# Substitutions in a minibinder against armadillo repeat-containing protein 7

The target is armadillo repeat-containing protein 7 from flowering plants (Mesangiospermae), possibly a single domain of it. The binder is a 94-residue helical miniprotein.

Target sequence: MKGTRRELLQTCQISHMTLITTPLCASQLNILELFLDCITEPNERLVEFGVGGICNSCVDPANASVITQCGGIPLVVQCLSSPVKNTVNYALGALYYLCNPSTKNEILKPDVHRIIRDYSAAGAVNSSFSNLANAFLDKHVNS

Starting design: NLSKEEIVEKNSEAIDKVKKFLTDNPDASDEELNKELLKAAEEMKSILEEAGLKDSRFMKFIDSIIELLEMGGQVPVMFFSPEQIESLVEYLIN

Co-folded model of the target and the binder:
């Protein structure tokens, strides 16, 4: 368990994350809003920044809940199809934390489930995708 | 007043200090990391003030980061390429 959590964080390029346990404040909403806005931009560099910020924030369940309420799940799902390696890594990592019993059906529509399984099978091409996809499947599908 | 290129360069330098800290201190505590992040955020705030950008979305973002760090909260640490920093600066100063 410790190795899986650490590997997930390292693969998402997250070095030191702790959960924010206090109620979400205006400053935190402003930060999350910026991340979500950047995901909607045509510039892939901004998209990577945005979904990377979302991924790092989702470790905190309070942030994950707000991101879900703000419509973040469809935006993160769209990032799974990005040509940018880090954007896909961040999207897989974010979905690991965003997926719970209440959001599972929204996330795991048949096409998304297939995409994640395809990444799981692609270990020879990209071990980061395979590791992150397997972590998601182990936790939310095959458990 | 600082040019866009100078803002990008100075922000990249502040980020590089955090990268170096993490490389040099892989076992750093959350408190130690927060202190380094706060130093970098305050440096970025000073850069934006010098650039005349106190009313920008960039300043609003930096102030939000500083507030969370001062409250003892944790913020995501991300590392970006110079091209990503340039894109972000351009987006945030408008």
């Amino acid at each position: 368990m410790k190795g899986t959590r650490r590997e997930l964080l390292q693969t998402c390029q997250i070095s030191h994350m702790t959960l924010i346990t206090t109620p979400l404040c205006a400053s935190q909403l402003n930060i999350l809003e910026l991340f979500l806005d950047c995901i909607t931009e045509p510039n892939e560099r901004l998209v990577e920044f945005g979904v990377g910020g979302i991924c790092n924030s989702c470790v905190d369940p309070a942030n994950a809940s707000v991101i879900t309420q703000c419509g973040g799940i469809p935006l993160v799902v769209q990032c799974l199809s990005s040509p940018v390696k880090n954007t896909v890594n961040y999207a897989l990592g974010a979905l690991y934390y965003l997926c719970n019993p209440s959001t599972k059906n929204e996330i795991l529509k048949p096409d998304v489930h297939r995409i994640i399984r395809d990444y799981s099978a692609a270990g020879a091409v990209n071990s980061s995708f395979s590791n992150l996809a397997n972590a998601f499947l182990d936790k939310h599908v095959n458990s | 007043n600082l040019s866009k290129e100078e803002i990008v360069e100075k922000n990249s330098e502040a980020i590089d200090k955090v990268k170096k800290f993490l490389t040099d201190n892989p076992d750093a505590s959350d408190e130690e990391l927060n202190k380094e992040l706060l130093k970098a955020a305050e440096e970025m705030k000073s850069i934006l003030e010098e650039a005349g950008l106190k009313d920008s979305r960039f300043m609003k973002f930096i102030d939000s980061i500083i507030e969370l760090l001062e409250m003892g909260g944790q913020v995501p640490v991300m590392f970006f390429s110079p091209e990503q920093i340039e894109s972000l600066v351009e987006y945030l100063i408008n």

The starting design sits on the target through its third and fourth helices and the loop between them. Helix 3 lies along target S27, Q28, N30, I31 and L34, and its R57 forms a salt bridge with target D37. The loop reaches target F35, F49, G52, G53 and N56, while helix 4 covers target L34, C38 and several residues from E41 to F49.

All structures and binding outcomes here are predictions from computed models, with nothing measured. Each trial is made on the current lead, the best design so far, and compared with it.

## Trial 1: Y91F

Y91, in helix 4, packs on target L34, C38, E41 and L46. The predicted verdict on Y91F is neutral for binding, so the starting design remains the current lead. Phenylalanine touches the same residues, suggesting that the ring does the packing and the hydroxyl adds little.

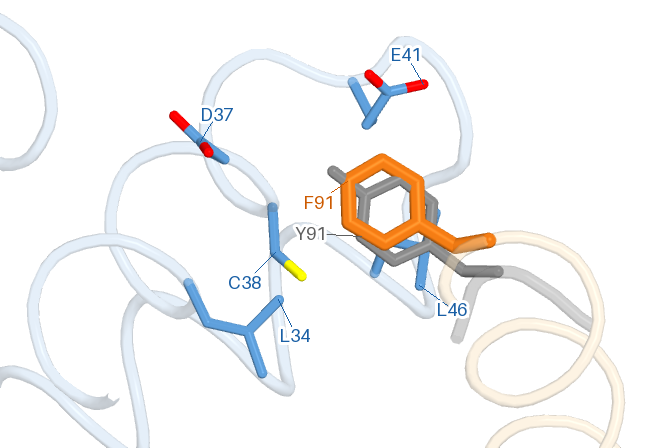
Y91F beside target L34, C38, E41 and L46, with the old side chain gray, the new one orange and target residues blue. Throughout, dashed lines are the polar contacts of just the one model drawn; some don't hold up in repeat predictions, and the text doesn't count them.

## Trial 2: L68R

L68, in helix 3, rests on target Q28 and I31. Binding-wise, the L68R variant is predicted to be about unchanged, and it is not kept. Arginine hydrogen-bonds to Q28 but leaves I31, the pose shifts, and binder E67 loses its hydrogen bond to target S27. The gain and losses may roughly cancel.

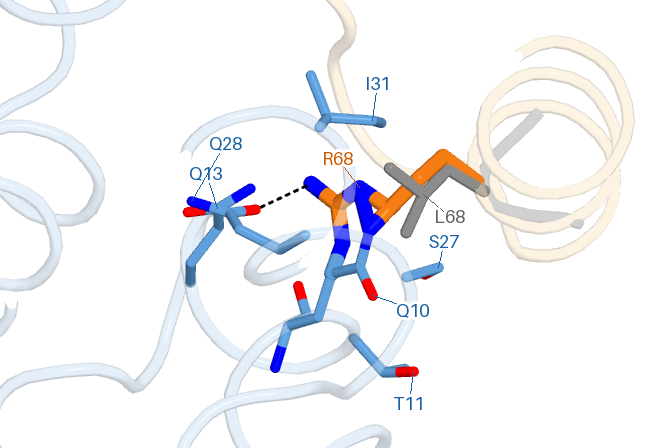
L68R near target S27, Q28 and I31, with the old binder laid onto the new pose.

## Trial 3: P76I

P76, in the loop, packs on target N56. Set against the target, P76I shows a predicted gain in affinity and becomes the current lead. In a shifted pose, isoleucine keeps N56, adds target I20 and makes a backbone-to-backbone hydrogen bond with target T18. Binder F79 also gains target I14, while binder M78 leaves target G53. Replacing proline frees a backbone NH and relaxes the loop, which may allow the new pairing.

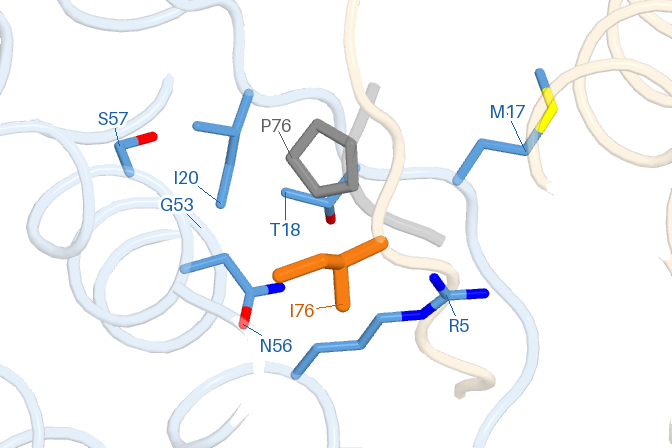
P76I with target T18, I20 and N56.

## Trial 4: R57K and F61W

In helix 3, R57 touches target L34 and pairs with D37, while F61 packs on target I31 and L34. The pair is predicted to be strongly destabilizing for binding and is dropped. The variant has no reliable pose. Lysine keeps the charge but lacks arginine's forked hydrogen-bonding tip, and tryptophan may crowd the phenylalanine site; either could be responsible.

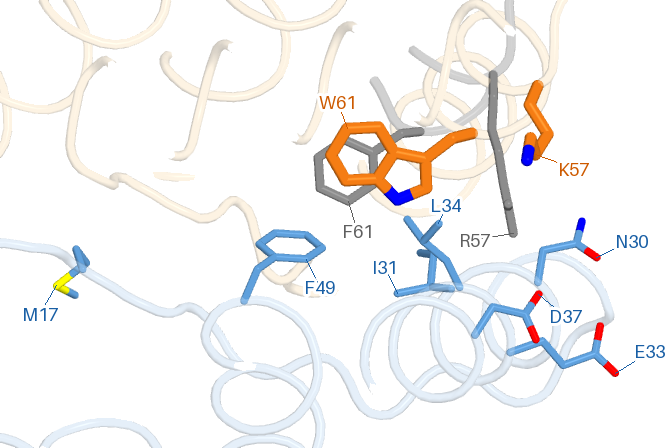
R57K and F61W near target I31, L34 and D37.

## Trial 5: F61M and L88F

F61 covers target I31 and L34, and L88 in helix 4 now contacts target L46 and F49. Predicted binding of the double variant is severely impaired, and the current lead stands. The model cannot place this binder with confidence. Both replacements are hydrophobic, so shape may matter at one or both positions.

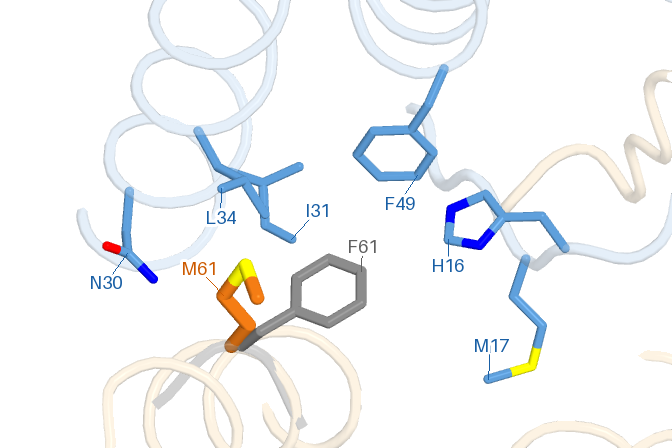
F61M near target I31 and L34, with the variant laid onto the earlier design's pose.

## Trial 6: Q84T

Q84, in helix 4, packs on target R45 and hydrogen-bonds to target E48. Q84T gives a gain in predicted affinity and joins P76I in the current lead. Threonine keeps R45 but gives up the hydrogen bond. Also lost are a salt bridge from binder D30 to target R5 and the packing of binder F79 and S87 on target I14 and R45, respectively. These losses do not explain the improvement.

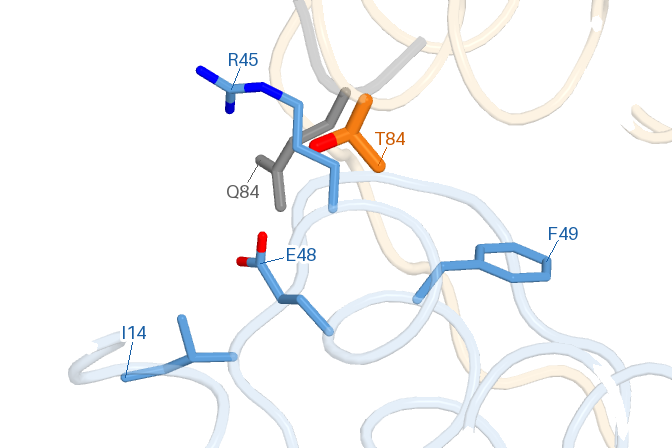
Q84T with target R45, E48 and F49.

## Trial 7: V75I

V75, in the loop, only grazes target T18 and L19. The computed verdict on V75I is neutral for binding, and valine stays. Isoleucine brushes target L19 and I20 just as lightly, so it probably buries little extra surface. Contacts gained elsewhere with target I14, H16 and M17 bring no evident benefit.

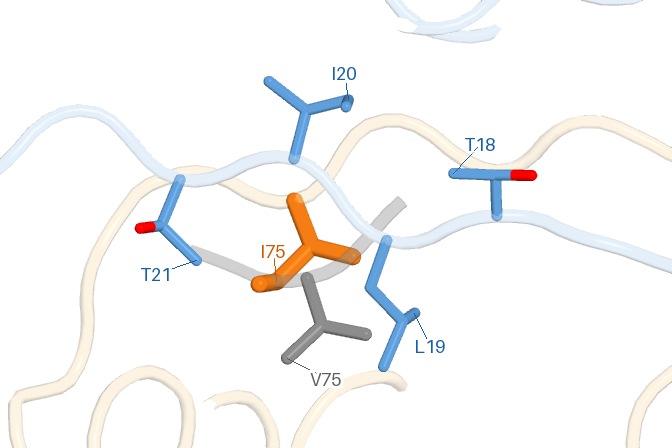
V75I alongside target T18, L19 and I20.

## Trial 8: S64D

S64, in helix 3, packs on target S27 and I31 and hydrogen-bonds to target N30. Modelled binding is essentially unchanged by S64D, which is not adopted. Aspartate keeps those contacts and adds a hydrogen bond to S27, while binder R57 leaves target L34. The cost of stripping water from a carboxylate may offset the added bond.

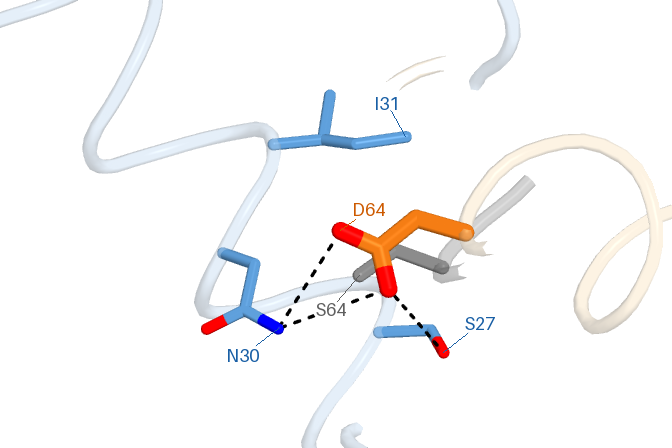
S64D with target S27, N30 and I31.

## Trial 9: I76N and F79M

In the loop, I76 packs on target N56 and now pairs its backbone with target L19. F79 packs on target H16 and forms a backbone hydrogen bond with it. Together the substitutions give a predicted gain in affinity, and both enter the current lead.

The pose shifts, and N76 makes only glancing contact with target Q13 and N56. M79 settles on target F35, F49 and G53, and binder T84 gains F49. Binder R57, L68 and M78 leave target L34, Q28 and G52, respectively. A flexible methionine plausibly suits a hollow formed by aromatic rings and a glycine, but neither substitution is tested alone.

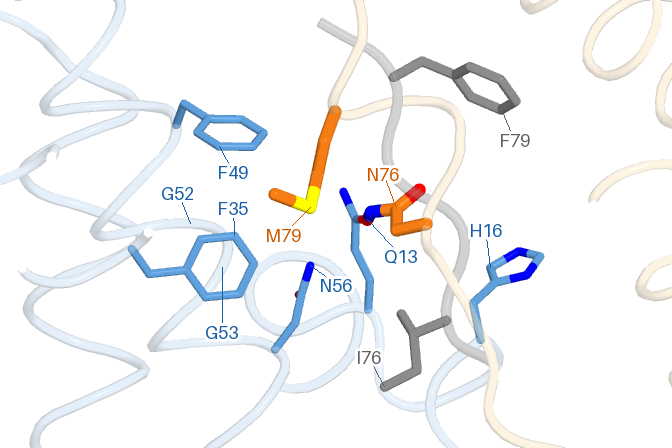
I76N and F79M with target Q13, H16, F35, F49, G53 and N56.

## Trial 10: S64D

In the current lead, S64 still contacts target S27, N30 and I31. S64D is predicted to be neutral for binding here too, and serine is retained. Aspartate hydrogen-bonds to both S27 and N30, but binder K60 loses its packing on N30. This partly polar site seems to accept either small polar residue.

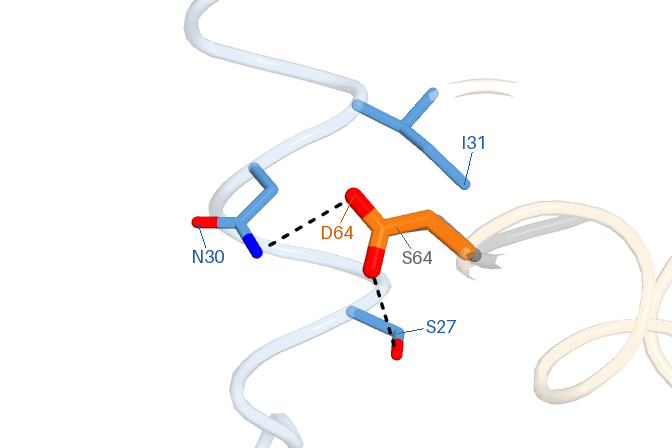
S64D beside target S27, N30 and I31.

## Trial 11: R57N

R57, in helix 3, now contacts the target only through its salt bridge with D37. Binding-wise, R57N is predicted to be greatly impaired, and it is discarded. No dependable pose emerges. Asparagine is short and uncharged, so the salt bridge is the likely casualty. This single substitution shows that the position matters, though it does not settle whether lysine would serve.

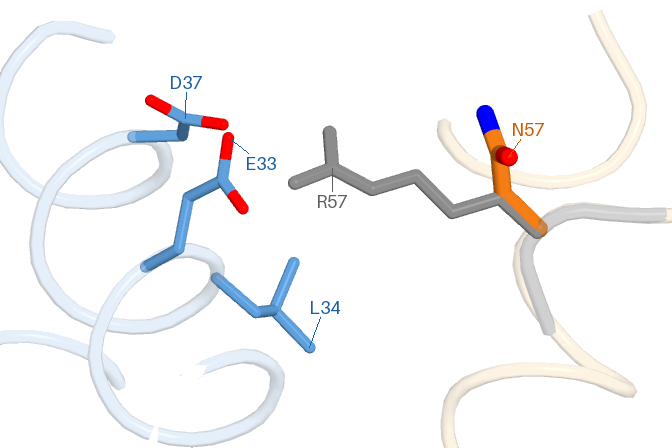
R57N near target E33, L34 and D37, with the variant laid onto the earlier design's pose.

## Trial 12: E83K

E83, in helix 4, lies against target R45. Variant E83K shows a loss in computed affinity, so glutamate stays. Lysine still packs on R45 but brings a positive charge close to it, making repulsion the likely cause. Binder M79 also loses target G53.

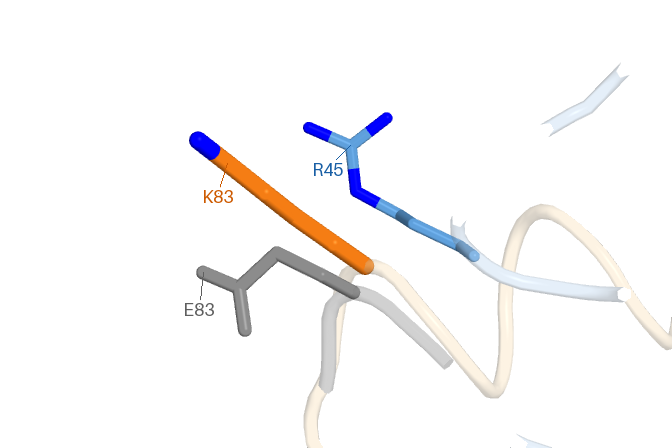
E83K next to target R45.

## Trial 13: N76H

N76, in the loop, lightly touches target Q13 and N56. The modelled verdict on N76H is destabilizing for binding, and it is not carried forward. Histidine packs on N56, and in the shifted pose binder M78 gains target G52 and N56, while binder Y91 regains target L34. However, binder M79 leaves target F49 and G53, and binder L68 leaves target I31. The ring may pull the loop away from more valuable packing.

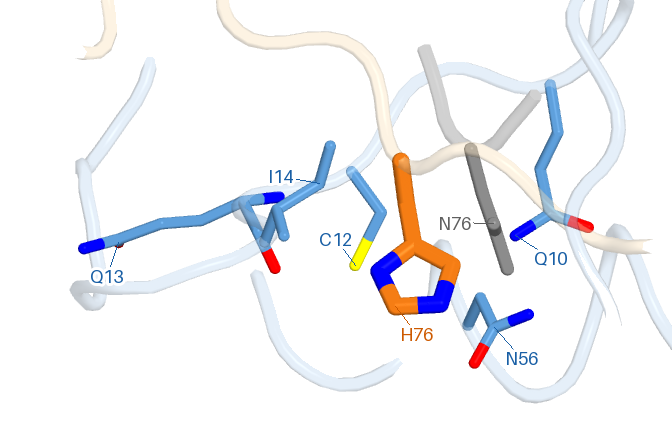
N76H near target Q13 and N56, with the old binder laid onto the new pose.

## Trial 14: I47V and Q74F

Neither I47 in helix 2 nor Q74 in the loop has a steady target contact. Predicted binding is about unchanged with I47V and Q74F, and neither is kept. V47 stays out of the interface, while F74 packs on target H16 and M17 and pairs its backbone with target T18. As in trial 7, added contact with this stretch comes without a net benefit.

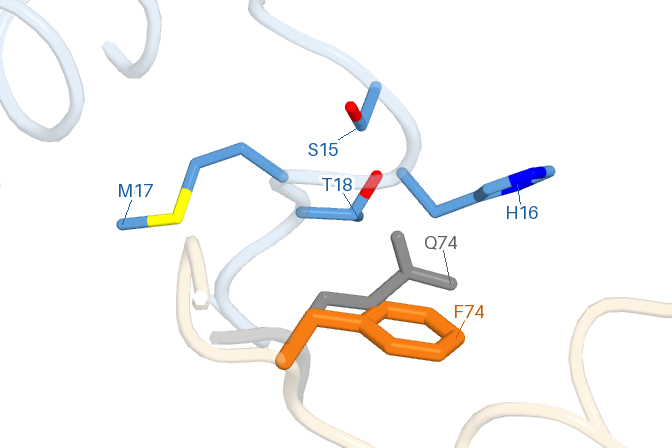
Q74F with target H16, M17 and T18.

## Trial 15: M79Q and T84H

M79, in the loop, sits on target F35, F49 and G53, and T84 in helix 4 also touches F49. The double variant shows a predicted loss in affinity and is set aside. The pose shifts and Q79 finds no steady contact. H84 trades F49 for packing on target R45 and a hydrogen bond to target E48, much like the original glutamine. Binder L68 and Y91 regain target Q28 and L34, respectively. Lost cover around F49 is a plausible cause, and either substitution could contribute.

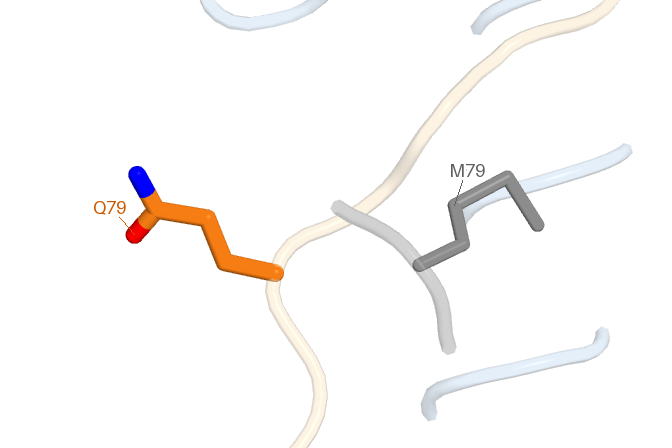
M79Q, with the old binder laid onto the new pose and no target residue close enough to be drawn.

## Trial 16: S87K

S87, in helix 4, hydrogen-bonds to target N43 and packs on target L46. S87K is predicted to be heavily destabilizing for binding, and the current lead holds. Lysine has no stable partner and the pose shifts, separating binder K60 and S64 from target N30, and binder L92 from target L34. A long cation probably fits poorly in this site near target R45, disturbing both helices.

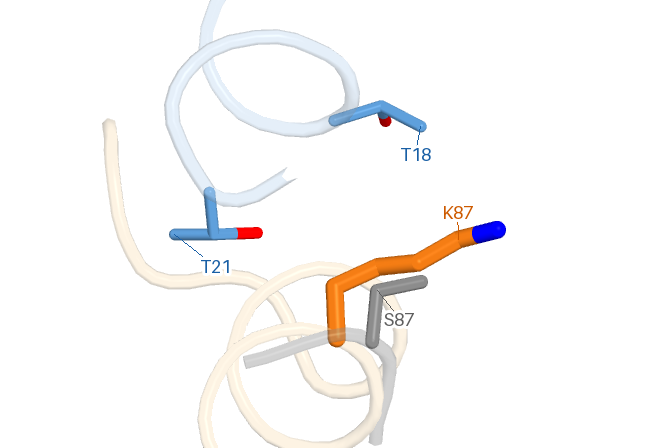
S87K with target T18 and T21, the old binder laid onto the new pose.

## Trial 17: E67D and S81Y

E67, in helix 3, packs on and hydrogen-bonds to target S27, whereas S81 in the loop has no steady contact. Computed binding is impaired by the pair, and both are dropped. D67 keeps the hydrogen bond without the packing, and Y81 finds no lasting partner. In the shifted pose, binder M71 leaves target C25 and binder Y91 gains target L34. The shorter acid may loosen this end of helix 3, although an indirect effect of tyrosine remains possible.

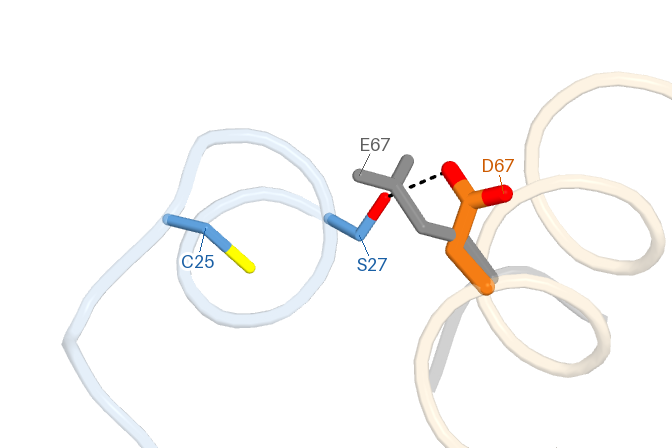
E67D beside target C25 and S27.

## Trial 18: E67M and L88H

E67 hydrogen-bonds to target S27, and L88 in helix 4 packs on target L46 and F49. Against the target, this variant shows a large predicted loss in affinity and is not kept. Its placement is too uncertain to assign contacts. Methionine cannot reproduce the carboxylate's hydrogen bond, and histidine puts a polar ring against hydrophobic residues, so either may be at fault.

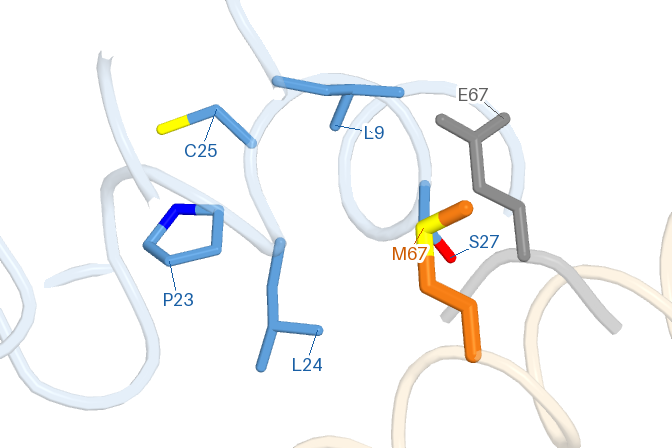
E67M near target L24, C25 and S27.

## Trial 19: L33Y

L33, in helix 2, makes no steady contact with the target. The predicted verdict on L33Y is neutral for binding, and leucine stays. Tyrosine likewise has no persistent partner, consistent with a position outside the interface.

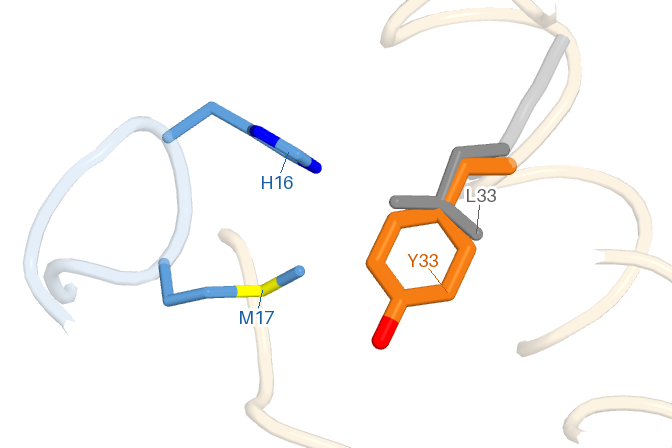
L33Y with target H16 and M17.

## The final design

The best design overall comes from trial 9 and differs from the start by P76N, F79M and Q84T. It is predicted to bind far better than the starting design, and its interface is modelled with confidence.

Final sequence: NLSKEEIVEKNSEAIDKVKKFLTDNPDASDEELNKELLKAAEEMKSILEEAGLKDSRFMKFIDSIIELLEMGGQVNVMMFSPETIESLVEYLIN

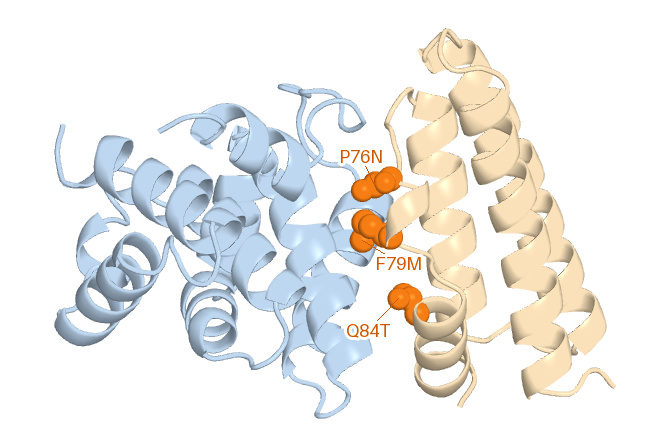
The whole final complex, with the target pale blue, the binder pale orange and side chains that differ from the start as orange spheres.

## What this target wants from a binder

The predictions favor hydrophobic cover of two neighbouring target patches. Binder F61, I65, L68 and L92 cover target I31 and L34, while binder M79, F80, T84 and L88 gather around target F49. Either tyrosine or phenylalanine serves at binder position 91, against target C38 and L46. F61 and L88 look safest left intact, since every variant changing them is predicted to be far worse, although each carries two substitutions.

Among polar contacts, the models favor arginine at binder position 57 for target D37, serine at 87 for target N43, and glutamate at 83 beside target R45. Serine or aspartate suits position 64, and glutamate at 67 is tentatively preferred for target S27. Threonine is favored over glutamine at 84, and asparagine over histidine at 76 when M79 is present.

The predictions argue against asparagine at binder position 57, lysine at 83 or 87, and changes that draw M79 away from target F49. An extra hydrogen bond or more contact with target residues 14 to 20 does not reliably raise predicted affinity.